# Side-chain changes in a minibinder against a bacterial HEPN domain protein

The binder covered a mostly helical face of a bacterial HEPN domain-containing protein. That surface combined a hydrophobic patch of isoleucine, methionine and phenylalanine with several lysines and arginines, plus a loop carrying a tyrosine and an aspartate.

Target sequence: MLKHAKSWLTNLDRASDDRKEHSVRAVRNVIIASRETAVYMRSMKDTGNQSHETEAHLSILWTELSFALQDIGITKLAKRCQIKGMHWANPNHYDEDFLQKADVGLERMEKLANEILVQINR

Starting binder, a 66-residue helical miniprotein: MLKISKEDAKILISLLEDVPDENDDDYEDWLWYFALWLLYAFGGKINSKQAIKLAKKLTKIYKELQ

Backbone model:
């Protein structure tokens, strides 16, 4: 359903072409960050090994996306990115059930991002 | 008891202000993100099941106070 994608774009219709291009790039980067996070989570599950370097990278990646999305007015998505950045800065609090929910959240995040891209390109 | 910094309290209120209507199909997804933040804020004192229960409880209380 695309209703939520439209509400996430309320300010974009008034944006310049440059801001629309930045919006497309930022939203595409959400998809990339979601896939990087999913790959790491599978690696961690498969090996049992935690990588502080990778987790620091994920924290920075999501936090930078949060700032970029906030700057262009996609604030609801920005808050979700902020929360993921905070999580990856200190991820040792979760269990197996939470990891499963994080995977579902990543798939939904990617689906929402794709829906937003469809709306922008119309 | 659970204690929260002033900075985290501001984030908590901001998240509660953004909670979707219960009939919105984004509601459950938002609760998941709210619970994730609660794990961040109260890590070591609550687990994931407690975090989702707390998210639901705080959201209910907040909506009743509106």

All the structures and shifts in binding described here came from computation, with nothing measured at the bench. Each design was built from and compared with the best one so far, called the template, and ranking better means better predicted binding.

## 1. D18W, L36Q and Y40H

In the starting binder, loop residue Asp18 formed a salt bridge with target Lys79. On helix 2, Leu36 lay against the target's Ile83, His87 and Phe98, and Tyr40 against its Met86. Changing all three ranked worse, and no reliable binding mode emerged. Losing a charge pair and adding polarity over the hydrophobic patch could both have contributed.

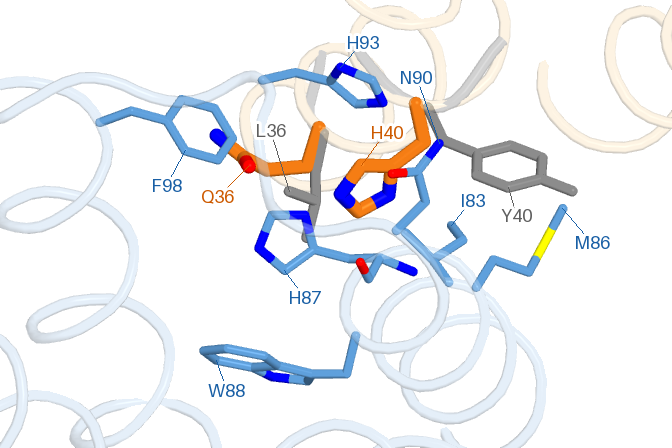
Y40H and L36Q overlaid on the template's pose near target Ile83, Met86 and Phe98, with old side chains gray, new ones orange and target residues blue. The close-ups each come from a single predicted structure, whose polar contacts are dashed; the text follows the consensus of the predictions, so the two can differ.

## 2. D25E, W32L and W37L

Binder Asp25, in a loop, only grazed target Met1, His4 and Arg108. On helix 2, Trp32 rested on the target's Lys101 and Ala102, while Trp37 covered its Ile83 and Met86. This design ranked worse than the start and could not be placed with confidence. The leucines may have left gaps where the broad rings had been, though the changes were not tested separately.

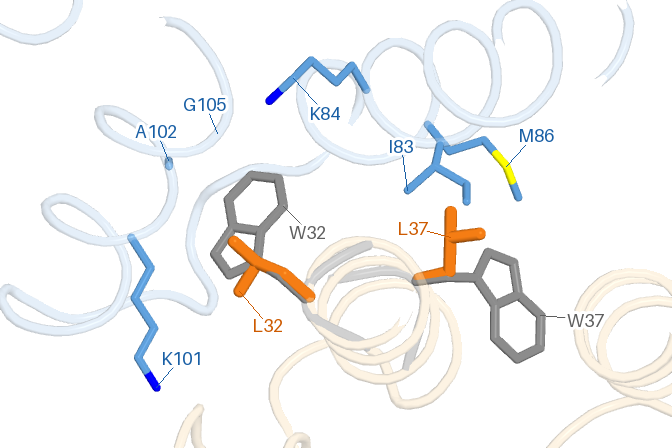
W32L and W37L overlaid on the template's pose, with target Ile83, Met86, Lys101 and Ala102.

## 3. S48R

Ser48, on binder helix 3, hydrogen-bonded to target Asp95 and touched target Phe98. With arginine there, the binder ranked worse and its position was uncertain. Arginine could pair with an aspartate in principle, but it was probably too long for a site that serine already reached.

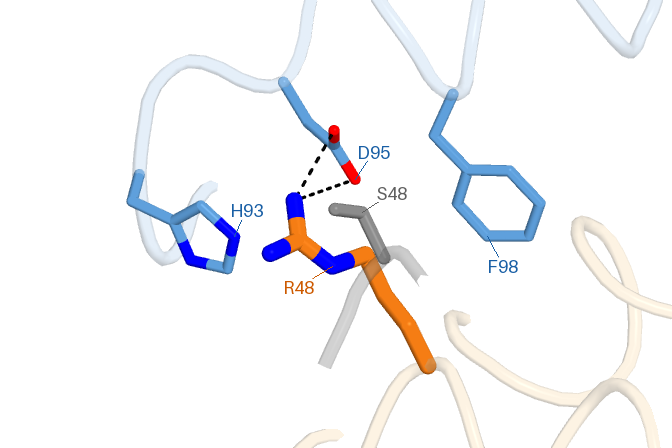
S48R beside target His93, Asp95 and Phe98.

## 4. I11F

Ile11, on binder helix 1, had no consistent contact with the target. Phenylalanine ranked worse, giving no dependable complex. No lost contact explains this; perhaps the ring lacked room among the binder side chains then surrounding it.

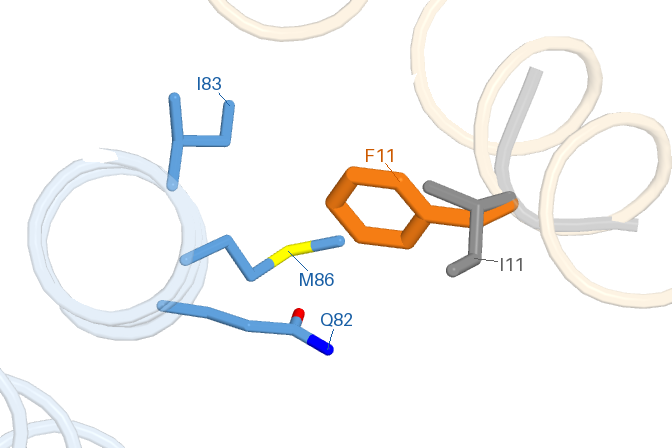
I11F overlaid on the template's pose near target Gln82, Ile83 and Met86.

## 5. D29T

Asp29, on binder helix 2, made salt bridges with target Arg80 and Arg108 and also leaned against the latter. The threonine design ranked worse. Its pose was unresolved, but a neutral side chain cannot form those bridges, so the missing charge was the likely cause.

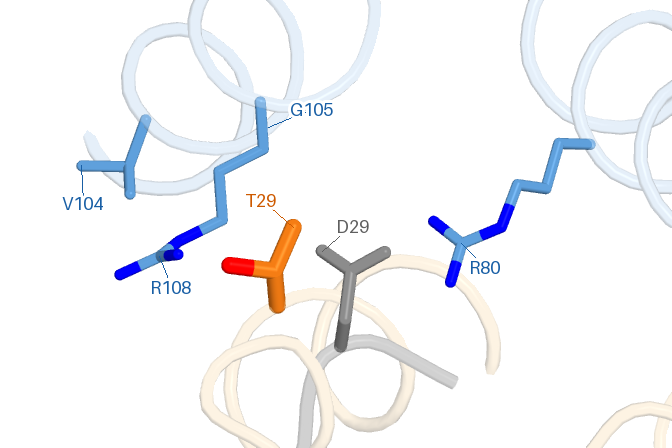
D29T with target Arg80, Gly105 and Arg108.

## 6. W37I

This change put isoleucine in place of binder Trp37, which covered target Ile83 and Met86. It ranked worse, without a convincing bound arrangement, and the start remained the template. Shrinking this residue with nothing else to fill the space probably left the hydrophobic patch poorly covered.

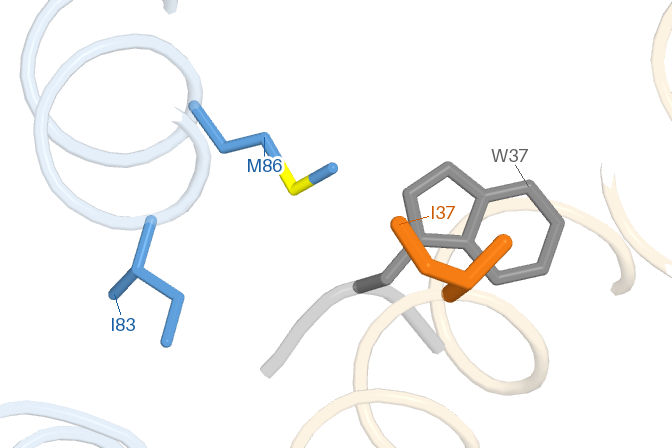
W37I next to target Ile83 and Met86.

## 7. L39I

Leu39, on binder helix 2, sat against target Phe98. Swapping it for its isomer ranked far better, and L39I was carried into the new template.

Ile39 lay against the target's His93 and Tyr94 instead. The binder also gained backbone hydrogen bonds, from Leu36 to target Tyr94 and from Ser48 to target Asp95. Isoleucine branches closer to the main chain than leucine does, and that shape may have let the target's loop settle near enough to form them.

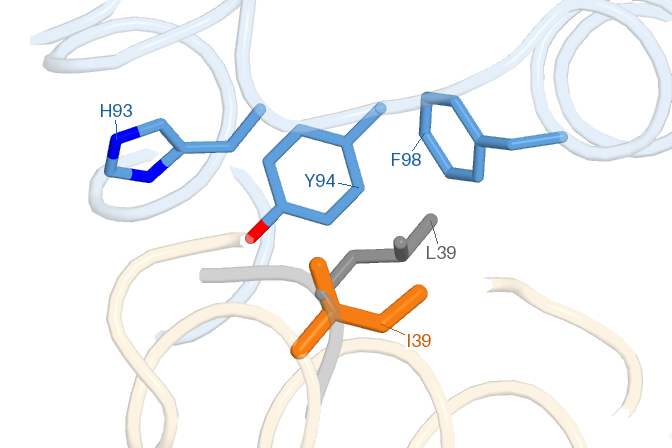
L39I among target His93, Tyr94 and Phe98.

## 8. D24S, D25N and L36F

In the template's loop, Asp24 touched and hydrogen-bonded to target His4, and Asp25 bonded to the backbone of target Met1. Binder Leu36 contacted the target's Ile83, Tyr94 and Phe98. Together the changes ranked far worse.

Phe36 kept leucine's partners and the backbone bond, but Ser24 and Asn25 made no lasting contacts. Binder Ser14 lost its backbone bond to target Lys79, Leu15 left target Ile83, and Asp18 left target Lys76. Either the loosened loop or the bulkier ring might have disturbed how helix 1 sat.

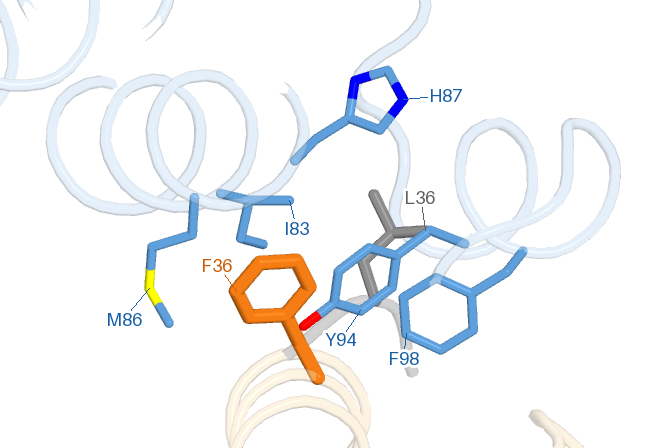
L36F with target Ile83, Tyr94 and Phe98.

## 9. D18A, D24G and I39R

Binder Asp18 lay against target Lys76 and Lys79, forming a salt bridge with the latter. Asp24 bonded to target His4, and Ile39 met target His93 and Tyr94. The combination ranked far worse, with no trustworthy pose. Removing acids and adding an arginine probably suited this basic surface poorly, and the fit at position 39 may also have suffered.

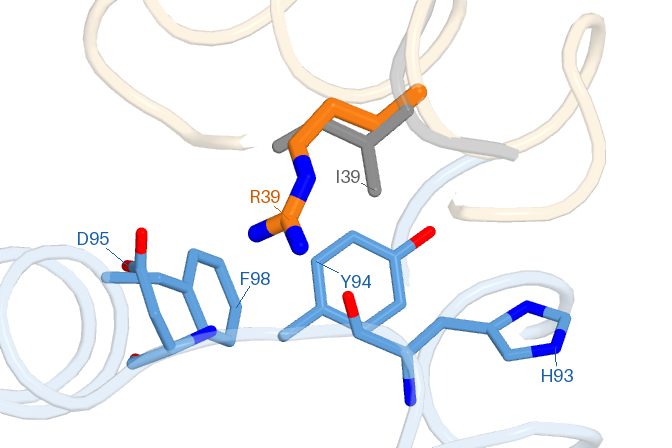
I39R overlaid on the template's pose by target His93, Tyr94 and Asp95.

## 10. I11F

On the template carrying L39I, binder Ile11 just brushed target Gln82 and Met86. Here phenylalanine ranked far worse, and the binding mode was left undefined. Crowding was again a plausible cause, since the binder's large Trp37 already occupied that part of the target.

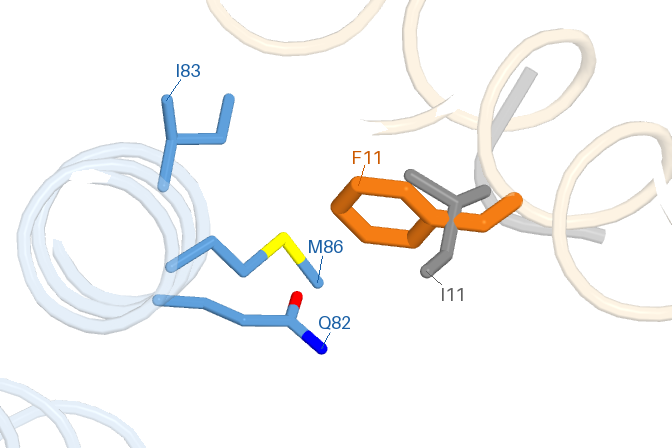
I11F overlaid on the L39I template's pose, with target Gln82, Ile83 and Met86.

## 11. D26A

Asp26, at the start of binder helix 2, touched target His4 and formed salt bridges with target Arg80 and Arg108. Alanine alone was enough to make the design rank far worse. No reliable complex was obtained, which suggests that a carboxylate near those arginines helped anchor this end of the helix.

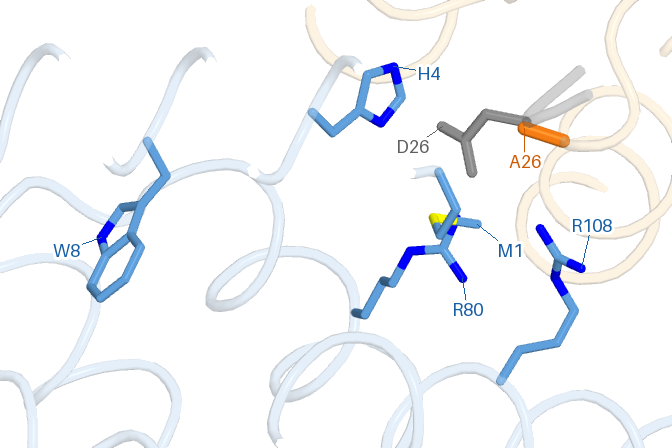
D26A near target His4, Arg80 and Arg108.

## 12. S48W

Binder Ser48 now held target Asp95 through both its backbone and its hydroxyl. Tryptophan ranked far worse than the template and left the binder's placement in doubt. As with arginine, a large side chain likely both removed the hydroxyl's bond and obstructed the approach to the target's loop.

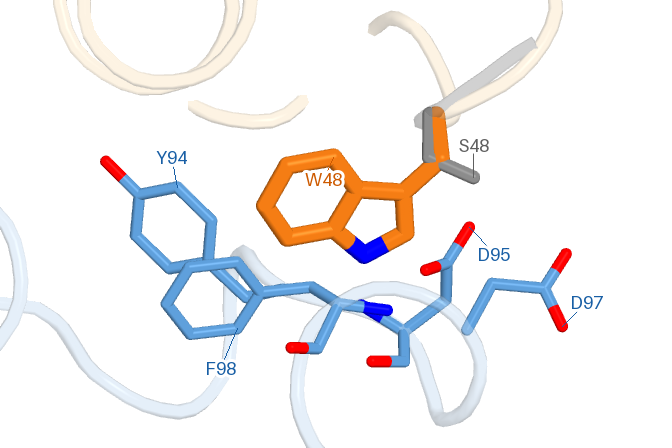
S48W overlaid on the template's pose beside target Tyr94, Asp95 and Phe98.

## 13. L36A

Binder Leu36 contacted target Ile83, Tyr94 and Phe98, with its backbone bonded to that tyrosine. The alanine design ranked far better and became the template, now carrying L36A and L39I.

Ala36 kept the backbone bond and still reached the target's Ile83 and Phe98, but the binder shifted. Its Tyr33 gained contact with target Lys79 and Gln82, and its Trp37 with Gln82 as well. Meanwhile, binder Ser14 lost its hydrogen bonds to target Lys79, and Leu15 parted from target Ile83. A methyl group may have let helix 2 seat more snugly, outweighing the losses on helix 1.

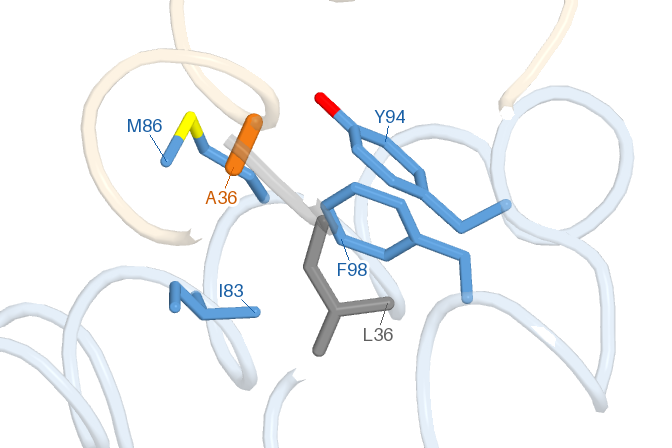
L36A facing target Ile83, Met86, Tyr94 and Phe98.

## 14. I11F, D29E and W37A

In this template, Ile11 had no persistent target contact, Asp29 paired with target Arg80, and Trp37 lay on target Gln82 and Met86. The design ranked better, so all three changes joined the template.

The pose moved again. Phe11 spread across the target's Lys79, Gln82, Ile83 and Met86, Ala37 touched its Ile83, and Glu29 lay along its Arg108 in a salt bridge. Binder Ser14 regained its backbone bond to target Lys79, and Leu15 met target Lys79 and Ile83. In exchange, binder Trp32 left target Ala102, and Tyr33 left target Lys79 and Gln82.

Since I11F alone had ranked worse on earlier templates, a reasonable inference is that removing Trp37 made room for the new ring, which took over the patch. D29E or the L36A background could also have mattered.

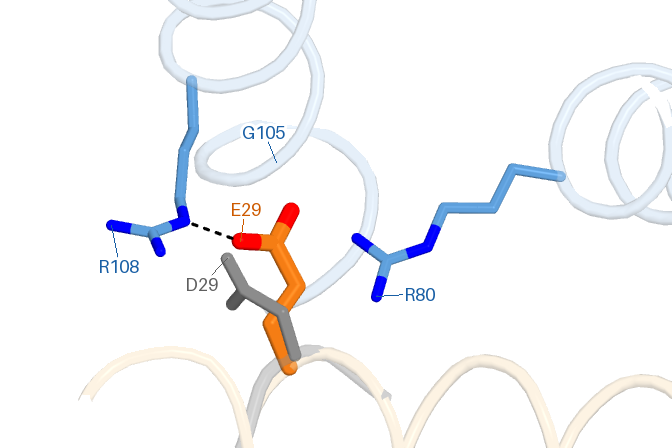
D29E near target Arg80, Gly105 and Arg108, with the previous binder overlaid on the new pose.

## 15. F11V, D18F and W32T

Binder Phe11 covered the patch around target Ile83 and Met86. Asp18 touched target Lys76 and paired with target Lys79, while Trp32 rested on target Phe98 and Lys101. These changes ranked far worse, yielding no credible pose. Smaller side chains at 11 and 32 probably buried less surface, and phenylalanine at 18 could not supply the salt bridge.

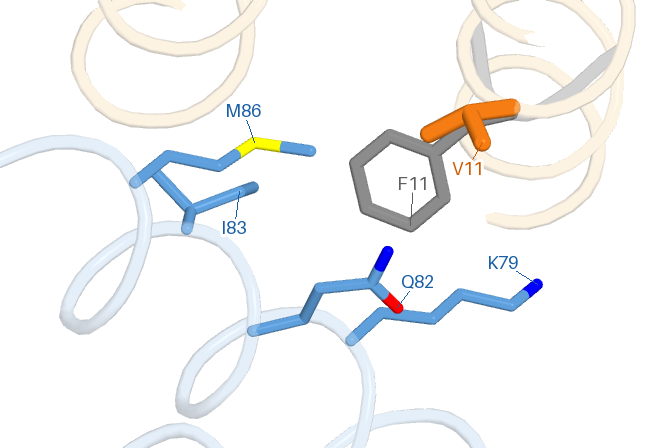
F11V overlaid on the template's pose against target Lys79, Gln82, Ile83 and Met86.

## 16. E29W, N47G and S48V

Binder Glu29 paired with target Arg108. Loop residue Asn47 only skimmed target Asp95, to which binder Ser48 was hydrogen-bonded. The result ranked far worse, and its geometry remained uncertain. Losing the acid and the hydroxyl would fit the earlier results at 29 and 48, though glycine may also have loosened the loop.

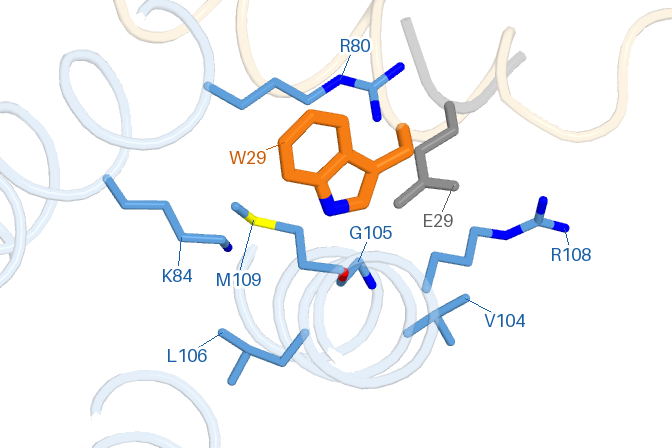
E29W among target Arg80, Lys84, Arg108 and Met109.

## 17. W30D

Trp30, on binder helix 2, made only glancing contact with target Arg80. Aspartate in its place ranked far worse.

Even so, Asp30 formed salt bridges with target Lys76 and Arg80. Binder Asp26 gained a hydrogen bond to the backbone of target Met1, and Glu29 gained packing and a salt bridge with target Arg80 while losing its packing against target Arg108. These contacts do not explain the drop. The tryptophan may have supported the binder's own fold, or another charge may have been costly in an already acidic stretch.

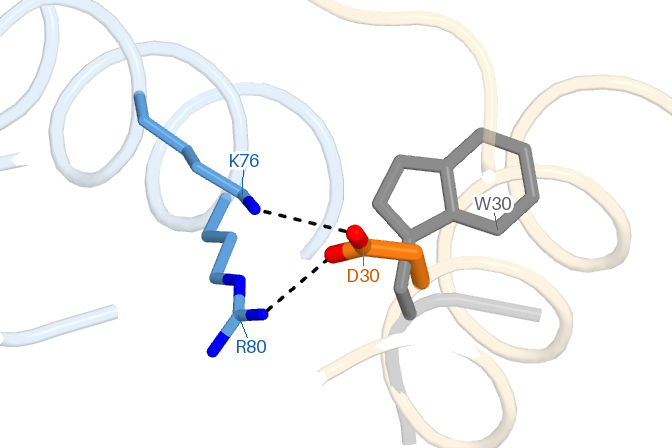
W30D beside target Lys76 and Arg80.

## 18. F11E, D26Q and W32E

Binder Phe11 lay over target Lys79, Gln82, Ile83 and Met86. Asp26 bridged target Arg80 and Arg108, and Trp32 contacted target Phe98 and Lys101. Against the template, this design ranked far worse, with no well-defined complex. Despite the nearby lysines, glutamates were probably poor substitutes for rings on nonpolar surface, and glutamine lacked the charge to pair with the arginines.

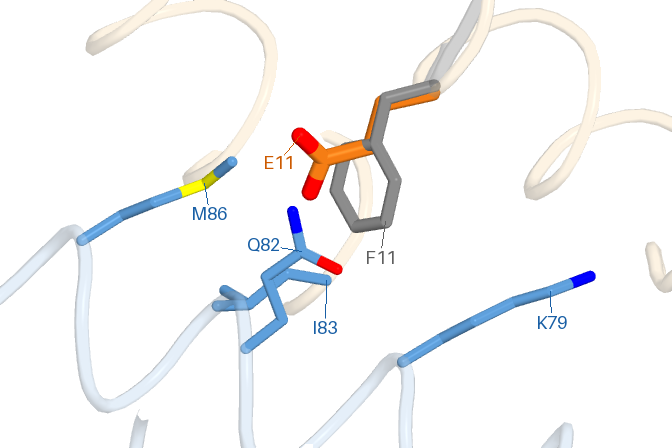
F11E overlaid on the template's pose near target Lys79, Ile83 and Met86.

## What the predictions favor for this target

The best overall was design 14, which carried I11F, D29E, L36A, W37A and L39I. It ranked far better than the start and had a confidently predicted interface.

Final sequence: MLKISKEDAKFLISLLEDVPDENDDDYEEWLWYFAAALIYAFGGKINSKQAIKLAKKLTKIYKELQ

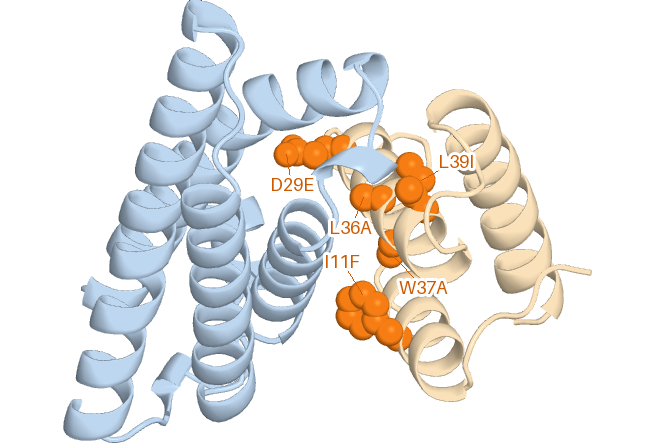
The whole final complex, with the target pale blue, the binder pale orange and the side chains that differ from the start as orange spheres.

Over the target's Ile83, Met86 and Phe98, the predictions favored a close hydrophobic fit. That meant alanine at binder position 36, and phenylalanine at 11 when accompanied by alanine at 37. The binder's Leu15, Trp32, Tyr33 and Tyr40 supplied further packing, although none was changed alone. Around the target's Tyr94 and Asp95, the preferred binder residues were isoleucine at 39 and a small, hydrogen-bonding serine at 48, supported by backbone bonds from positions 36 and 48.

The target's basic residues were best matched by well-placed acids. Binder Asp26 and an acid at 29 faced target Arg80 and Arg108 and had the clearest support, while Asp18 paired with target Lys79 and Glu28 with target Lys101.

The predictions argued against neutralizing binder positions 26 or 29, enlarging 48, or trading Trp30 for aspartate, even with the extra salt bridges. They also disfavored adding bulk at 11 or removing it at 37 in isolation, so those positions are best considered together.